Substitutions in an antibody Fv against the toxin RelE

The target is the bacterial addiction module toxin RelE: MNLKIVVRKQAEADIAAAAIWYDQQNPGLGTEYLRAVDVCIASIARNPAMYATVYRTVKRALLRRFPYGIFYIITNENIVIIACLHGKQNPNRIKSRS

The starting Fv, with its heavy chain (HC) and light chain (LC) each numbered sequentially: VH: QVQLQQPGAELVKPGASVKLSCKASGYTFTSYSIHWVKQRPGHGLEWIGEIYPKNGSTNYNEKIQKKATLTADKSSSTAFMQLSSLTSEDSAVYYCARIPTFSKQDVWGAGTTVTVSS VL: DILLTQSPAILSVSPGERVSFSCRASQSGTNFMHWYQQRTNGSPRLLIKYAKFLLSGIPSRFSGSGSGTDFTLSINSVESEDIANYYCQQAEYNYFTFGSGTKLEIK

A model of the two together, with the target as the first chain:
Amino acid sequence: MNLKIVVRKQAEADIAAAAIWYDQQNPGLGTEYLRAVDVCIASIARNPAMYATVYRTVKRALLRRFPYGIFYIITNENIVIIACLHGKQNPNRIKSRS
Amino acid sequence: QVQLQQPGAELVKPGASVKLSCKASGYTFTSYSIHWVKQRPGHGLEWIGEIYPKNGSTNYNEKIQKKATLTADKSSSTAFMQLSSLTSEDSAVYYCARIPTFSKQDVWGAGTTVTVSS
Amino acid sequence: DILLTQSPAILSVSPGERVSFSCRASQSGTNFMHWYQQRTNGSPRLLIKYAKFLLSGIPSRFSGSGSGTDFTLSINSVESEDIANYYCQQAEYNYFTFGSGTKLEIK
Repeated sequence: MNLKIVVRKQAEADIAAAAIWYDQQNPGLGTEYLRAVDVCIASIARNPAMYATVYRTVKRALLRRFPYGIFYIITNENIVIIACLHGKQNPNRIKSRS
Repeated sequence: QVQLQQPGAELVKPGASVKLSCKASGYTFTSYSIHWVKQRPGHGLEWIGEIYPKNGSTNYNEKIQKKATLTADKSSSTAFMQLSSLTSEDSAVYYCARIPTFSKQDVWGAGTTVTVSS
Repeated sequence: DILLTQSPAILSVSPGERVSFSCRASQSGTNFMHWYQQRTNGSPRLLIKYAKFLLSGIPSRFSGSGSGTDFTLSINSVESEDIANYYCQQAEYNYFTFGSGTKLEIK
């Protein structure tokens, strides 16, 4: 049974900022980044328990082709996407979002 | 090809109810919410609510009087909106839409025109 | 509660001119502004997400800008096919709010 994906405001902002930045580097690259995000979220939705726990109940799924991770938690009703962060970003951002 | 199919028109009497259908094809129906949007003649777009077909979870616009009940039938890939206690203010075009969060294009039905007349 | 005010209600321009559509949110949020086009007798379609991100297949003459409470959709050279109503839209926790709309007219 698959839970509903819910994307928190800050996670949506993470994803949008990266997409805009990639598109500024090379037109169309932001679209490719967003497709990688969609694929990753679909994989999370299919098997939410599959990915490693990285802090308390927070799990991380890595994007294909892009050095970003999608961070999420599983509740009784939802899969909650809480962040999408570059591999070099400060890990304390996950603590403040969990 | 992703499509949302809606009947073109419904004529109803004041005080009655109507159930509008939105049949999805070309994608996995249970994986995306279906949104419903009202547009009165000469007016803008008003969001009514959404349903997530996999589990039936709904969210409704709290700023408007509740007229709508949203349901979904997974076996027929069809979302429904029942409008109750209709008045002339409910005469409008009602769209269903799949509005993905990120990379995929939104898909809208052609809309059902509901006319409430005596 | 977020109210989205679009001004003006009607923009009348000549073909080839630059036009800008304004959208003001009643309060700032972390959600971004999205822009929809609806041609006469047509269904709405999404043009821009996150204030600035132009969707695939949308002509490059469209662009978006803004942050906080003030957002702008621009067409740098209006074509006849751009005659439509334009709506801004913002979402928060599964609630969608559409702006009041701006109608683009030619001439």

Nothing here is measured; all structures and effects on binding are computed predictions.

The first trial combines HC Ser31→Asn, Thr101→Tyr and Phe102→Leu. Ser31 has no steady contact and Thr101 only grazes target Glu12, while Phe102 sits against target Val7, Ile15, Leu34, Val37 and Ile41. On evaluation, this binder is predicted to bind far more weakly than the parent, the best design so far. It has no reliable pose to inspect. Losing the ring from that hydrophobic patch is a plausible cause, but the three effects cannot be separated.

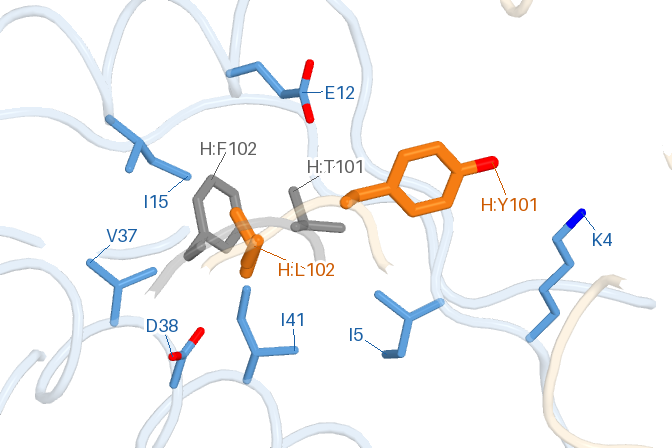
HC Phe102→Leu and Thr101→Tyr near target Glu12, Ile15, Val37 and Ile41, with old side chains gray, new ones orange and target residues blue. Throughout, dashed lines are the polar contacts of just the one model drawn; the text goes by what most predictions agree on, which may be fewer bonds.

Next is HC Tyr52→Gln, in CDR-H2, where the tyrosine lies against target Lys4. When it comes to this substitution, predicted binding gets worse, and the parent stays. Again the pose is uncertain. An aromatic face suits the long aliphatic stem of a lysine, and a flexible amide probably offers less support.

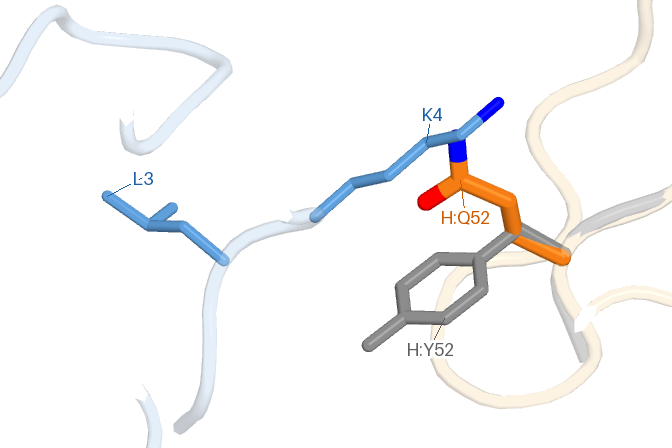
HC Tyr52→Gln, laid onto the parent's pose, with target Leu3 and Lys4.

HC Lys54→Thr and Ser103→Glu come together. Lys54 touches target Asn2; Ser103 rests on target Leu34 and Arg35 and hydrogen-bonds to Asp38 through both backbone and side chain. Set against the parent, this variant is a much weaker binder in the prediction and is dropped. No dependable pose emerges. I suspect the glutamate, which would replace a hydrogen-bond donor with a negative charge beside Asp38, though it is not tested alone.

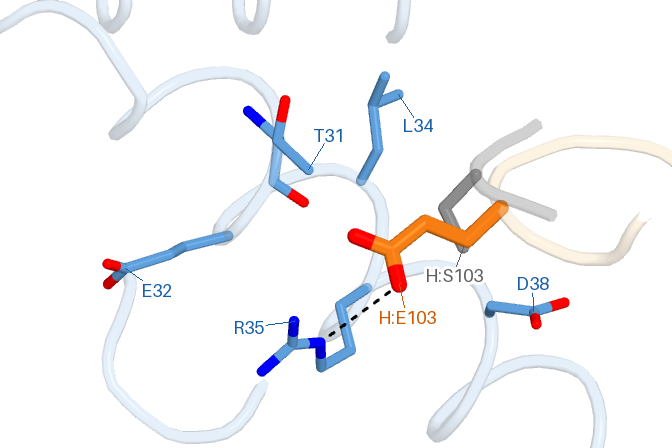
HC Ser103→Glu with target Leu34, Arg35 and Asp38.

The next trial makes HC Thr101→Tyr, LC Lys52→Ile and LC Asn94→Asp. Thr101 brushes target Glu12, Lys52 leans on target Ile20, and Asn94 just reaches target Lys4. With these adopted, the target is expected to be held more tightly, and all three enter the parent. Tyr101 packs against target Val7 and hydrogen-bonds to its backbone. Ile52 keeps the Ile20 contact, now joined by LC Asn31 and Phe53, while Asp94 has no lasting partner. A longer reach to the target's strand and a nonpolar neighbor for Ile20 both make sense, but the credit belongs to the set.

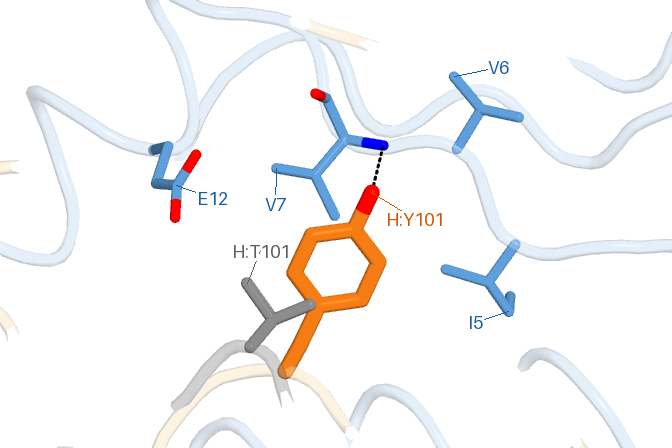
HC Thr101→Tyr with target Ile5, Val6, Val7 and Glu12.

HC Lys54→Ser changes a residue that now barely reaches target Asn2. What happens to computed binding is that it goes up, so the serine is kept. It sits against Asn2 and hydrogen-bonds to its backbone, and HC Lys104 picks up a contact with target Asp38. A short polar side chain seems to fit this spot better than a long, mobile one.

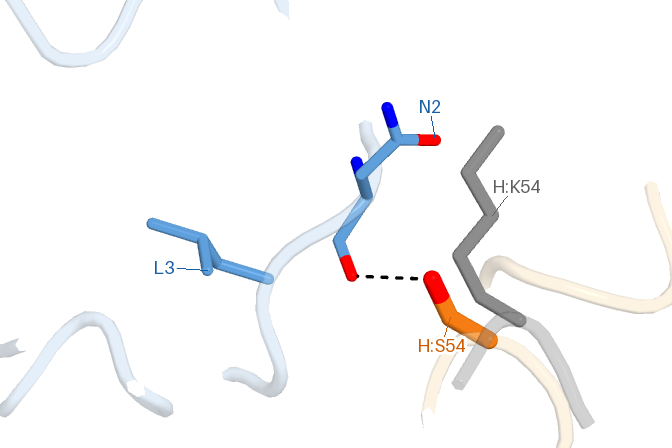
HC Lys54→Ser with target Asn2 and Leu3.

HC Phe102→Leu is then tried alone, at the CDR-H3 position that covers target Val7, Ile15, Leu34, Val37 and Ile41. Swapping it in leaves a far weaker predicted binder, and the phenylalanine stays. Leucine touches target Ile15, Val37 and Asp38 but misses Val7, Leu34 and Ile41, and HC Ser103 loses Leu34 too. Hydrophobicity alone is apparently not enough to span this patch. This substitution could well account for the first trial's result.

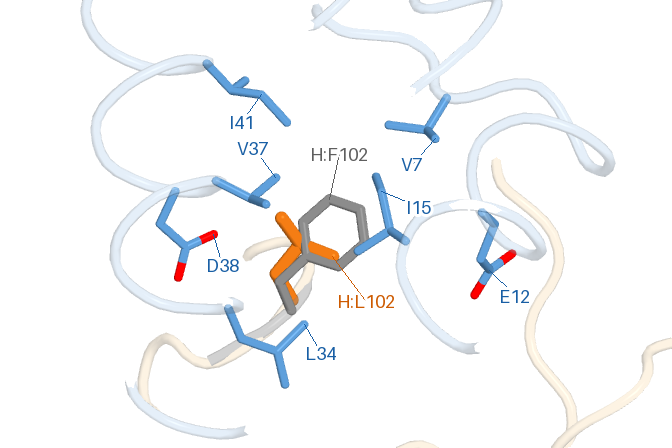
HC Phe102→Leu with target Val7, Ile15, Leu34, Val37, Asp38 and Ile41.

HC Phe102→Tyr adds a hydroxyl to the ring lying on those same five hydrophobic residues. Evaluated against the parent, this binder is predicted to bind more weakly and is set aside. Tyrosine keeps four of them but trades target Val7 for Glu12. Nearby, HC Tyr101 gains target Ile5 and Ile41, LC Tyr50 exchanges target Glu12 for Leu34, and HC Lys104 loses Asp38. The ring seems to preserve much of the fit, with the hydroxyl probably awkward in so nonpolar a site.

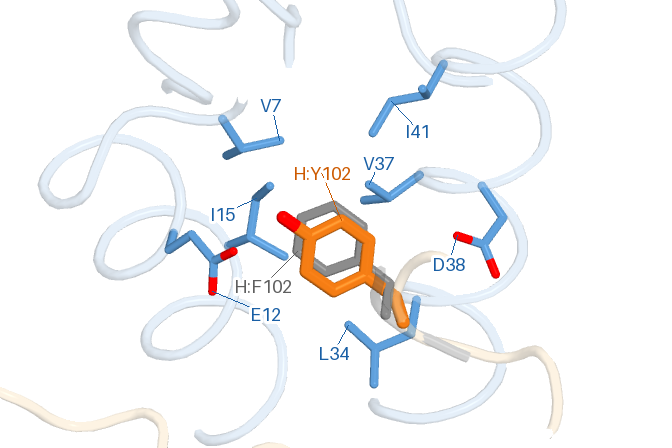
HC Phe102→Tyr with target Val7, Glu12, Ile15, Leu34, Val37 and Ile41.

The following trial pairs HC Tyr52→Leu with LC Glu92→Asp. Tyr52 by now lies against target Leu3 and Lys4 and hydrogen-bonds to the Leu3 backbone; Glu92 forms a salt bridge with target Lys9. For this pair, modelled binding gets worse, and neither is kept. Leu52 retains only Lys4, and Asp92 hardly reaches Lys9. Leucine has no hydroxyl to offer and aspartate is one methylene shorter, so either loss could matter.

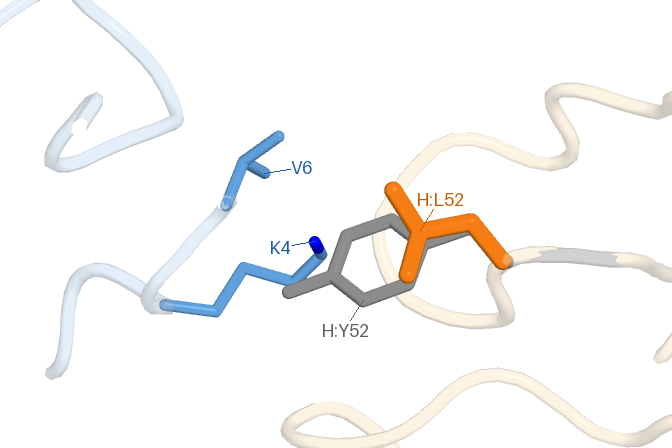
HC Tyr52→Leu, with the parent laid onto the new pose, beside target Lys4 and Val6.

LC Phe53→Ser alters a CDR-L2 residue that spreads over target Ala19, Ile20, Asp23, Gly30 and Leu34. Compared with the parent, the variant is predicted to be a much weaker binder and is discarded. Serine only skims target Thr31 and Leu34, and a new contact from LC Tyr50 to Leu34 does not make up the difference. The small alanine and glycine probably leave a shallow hollow between the target's helices that takes a broad side chain to fill.

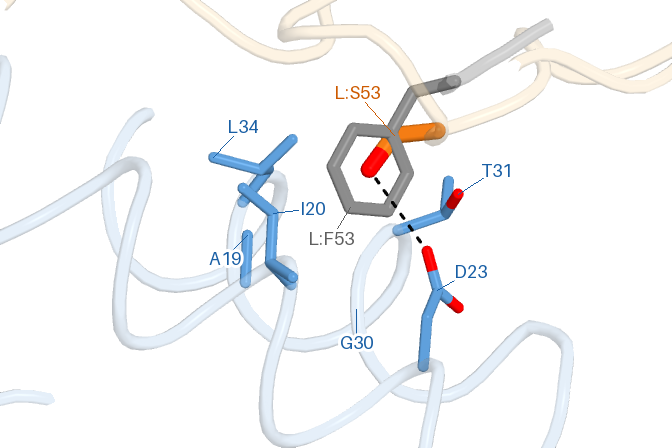
LC Phe53→Ser with target Ala19, Ile20, Asp23, Gly30, Thr31 and Leu34.

LC Phe32→Leu replaces a CDR-L1 ring resting on target Glu12, Ala13 and Ala16. With this substitution adopted, the model has the target held more tightly, and the variant becomes the parent. Leucine contacts only Glu12. LC Tyr50 gains target Leu34, but the salt bridge from LC Glu92 to Lys9 and the contact from HC Lys104 to Asp38 both go. The contacts do not explain the gain, though a smaller side chain may let the helix settle more comfortably.

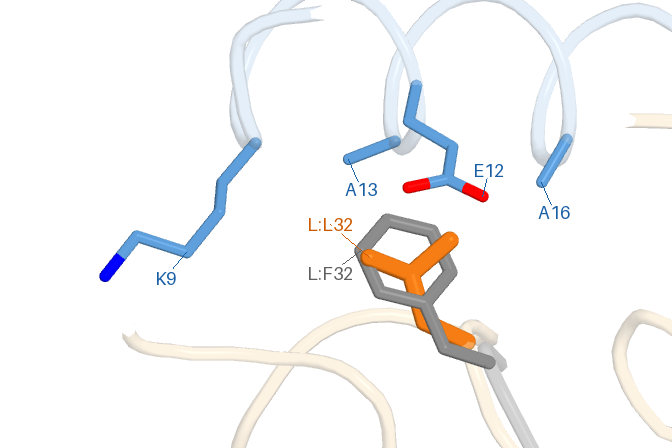
LC Phe32→Leu with target Lys9, Glu12, Ala13 and Ala16.

HC Phe102→Leu now comes with LC Glu92→Ser. In this parent Phe102 touches target Val7, Glu12, Ile15, Val37, Asp38 and Ile41, and Glu92 has no steady contact. What predicted binding does is go down, so the parent stands. Leu102 keeps only Ile15 and Asp38, and Ser92 grazes target Lys9. Some contacts appear, including a salt bridge from LC Lys49 to target Glu12, but HC Glu50 loses its salt bridge to target Lys4 and HC Tyr52 lets go of Leu3. This fits the earlier cost of leucine at 102, leaving the serine's part unclear.

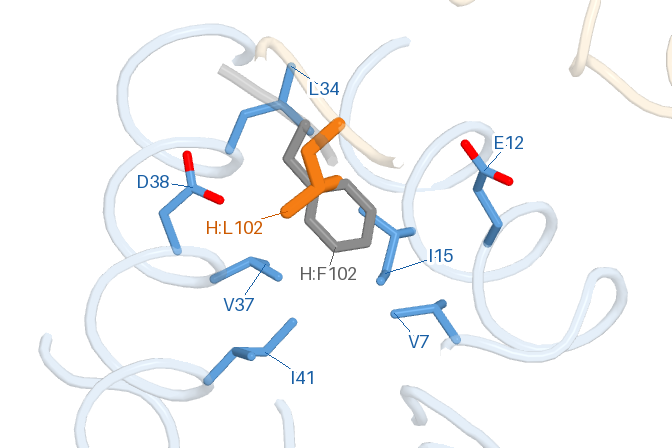
HC Phe102→Leu with target Val7, Glu12, Ile15, Val37, Asp38 and Ile41.

Next come HC Tyr101→Trp and LC Phe53→Val. Tyr101 packs against target Val7 and Glu12 and bonds to the Val7 backbone, while Phe53 covers target Ala19, Ile20, Asp23, Gly30 and Leu34. Swapping these in gives a weaker binder by prediction, and both are left behind. Trp101 keeps the packing without the hydrogen bond, and Val53 reaches only target Ala19 and Thr31. Either change could be responsible, and a few contacts gained by neighboring residues do not appear to compensate.

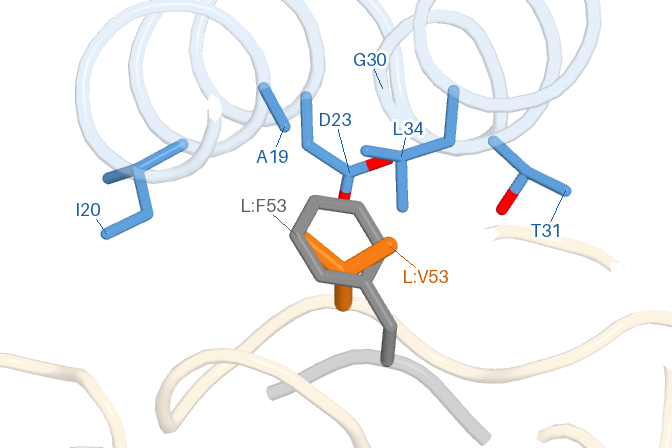
LC Phe53→Val with target Ala19, Ile20, Asp23, Gly30, Thr31 and Leu34.

HC Phe102→Tyr and LC Phe53→His change two rings at once, the first on the patch around target Ile15 and Val37, the second on the surface around Ala19 and Gly30. On evaluation, this binder is expected to bind far more weakly than the parent, which is retained. The pose shifts. Tyr102 hydrogen-bonds to target Glu12 and the Leu34 backbone but loses Val7 and Ile41, and His53 touches only Leu34. HC Glu50 switches from target Lys4 to Lys9, and HC Tyr52 loses Leu3. More polar rings at both sites probably cannot hold the original register.

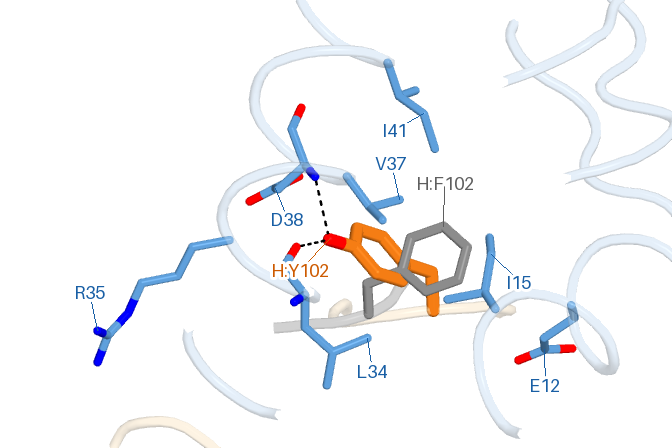
HC Phe102→Tyr with target Glu12, Ile15, Leu34, Val37, Asp38 and Ile41.

HC Tyr52→Arg replaces a ring that lies on target Leu3 and Lys4 and here hydrogen-bonds to the backbone of both Asn2 and Leu3. With arginine, computed binding gets worse, so the tyrosine remains. Arg52 still touches Lys4 but loses the backbone bonds and brings two positive charges together, although HC Ser33 gains a hydrogen bond to Lys4. Taken with glutamine and leucine, this suggests the site wants the ring and hydroxyl together.

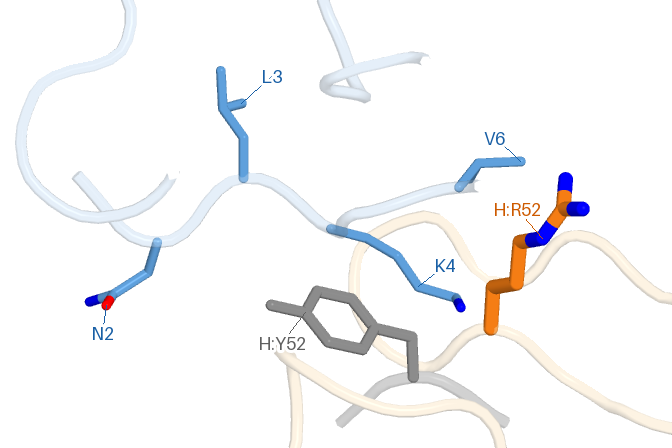
HC Tyr52→Arg with target Asn2, Leu3, Lys4 and Val6.

LC Ala51→Val and Tyr93→Glu change two residues with no steady target contact. Set against the parent, this variant is a stronger predicted binder, and both substitutions are carried forward. Val51 just brushes target Ile20, while Glu93, in CDR-L3, packs against target Arg8 and Lys9 and hydrogen-bonds to the Lys9 backbone. An acid beside two basic residues is the likelier contributor, though the pair is never separated.

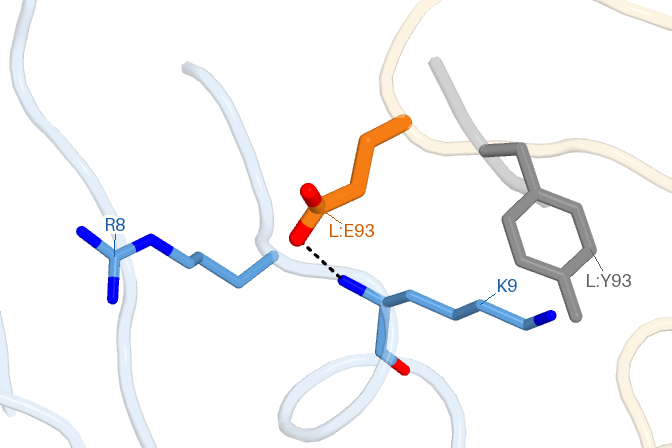
LC Tyr93→Glu, with the parent laid onto the new pose, beside target Arg8 and Lys9.

LC Thr30→Asn changes a residue resting on target Ala13. Should it be adopted, the target is predicted to be held about equally tightly, so the parent is kept. Asparagine makes the same contact, and HC Phe102 loses target Leu34. This position seems to accept either small polar side chain.

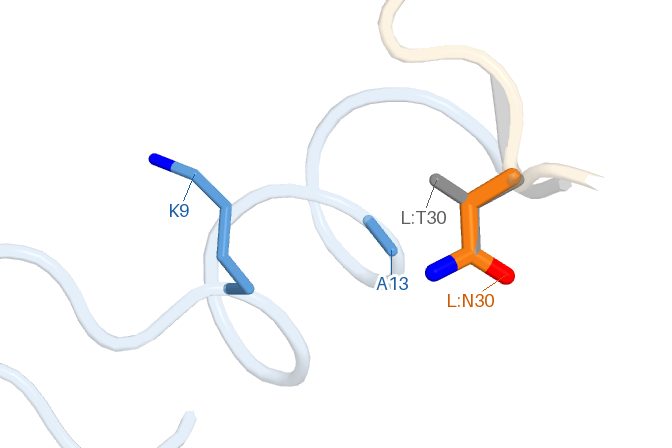
LC Thr30→Asn with target Lys9 and Ala13.

The best design overall carries HC Lys54→Ser and Thr101→Tyr with LC Phe32→Leu, Ala51→Val, Lys52→Ile, Tyr93→Glu and Asn94→Asp. It is predicted to bind far better than the starting Fv, with a confidently modelled interface.

Its sequence is: VH: QVQLQQPGAELVKPGASVKLSCKASGYTFTSYSIHWVKQRPGHGLEWIGEIYPSNGSTNYNEKIQKKATLTADKSSSTAFMQLSSLTSEDSAVYYCARIPYFSKQDVWGAGTTVTVSS VL: DILLTQSPAILSVSPGERVSFSCRASQSGTNLMHWYQQRTNGSPRLLIKYVIFLLSGIPSRFSGSGSGTDFTLSINSVESEDIANYYCQQAEEDYFTFGSGTKLEIK

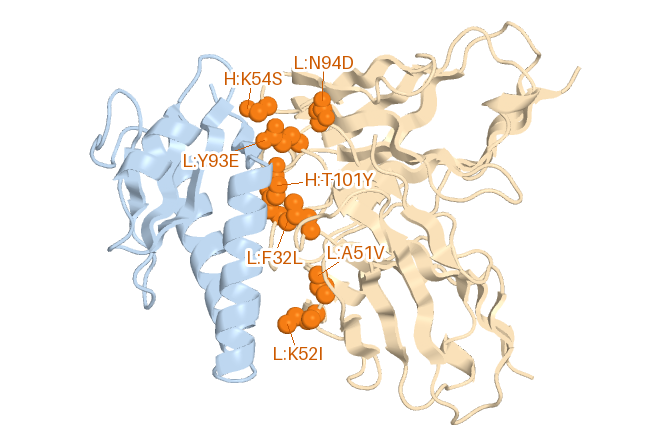
The final complex, with the target pale blue, the binder pale orange and side chains that differ from the start as orange spheres.

For this target, the predictions favor two phenylalanines as anchors: HC Phe102 on the hydrophobic patch of target Val7, Ile15, Leu34, Val37 and Ile41, and LC Phe53 across target Ala19, Ile20, Gly30 and Leu34. Along the target's N-terminal stretch they favor side chains that hydrogen-bond to backbone, with HC Ser54 at Asn2, HC Tyr52 at Leu3 and HC Tyr101 at Val7, the last supported only in combination. Acids face the target's basic residues, HC Glu50 at Lys4 and LC Glu92 and Glu93 around Arg8 and Lys9. The best design also keeps a small donor, HC Ser103, at target Asp38 and a nonpolar LC Ile52 on target Ile20, and at LC 32 leucine is preferred to phenylalanine. The predictions argue against smaller or more polar residues at either anchor, against giving up tyrosine at HC 52, and, more tentatively, against placing like charges beside target Lys4 or Asp38.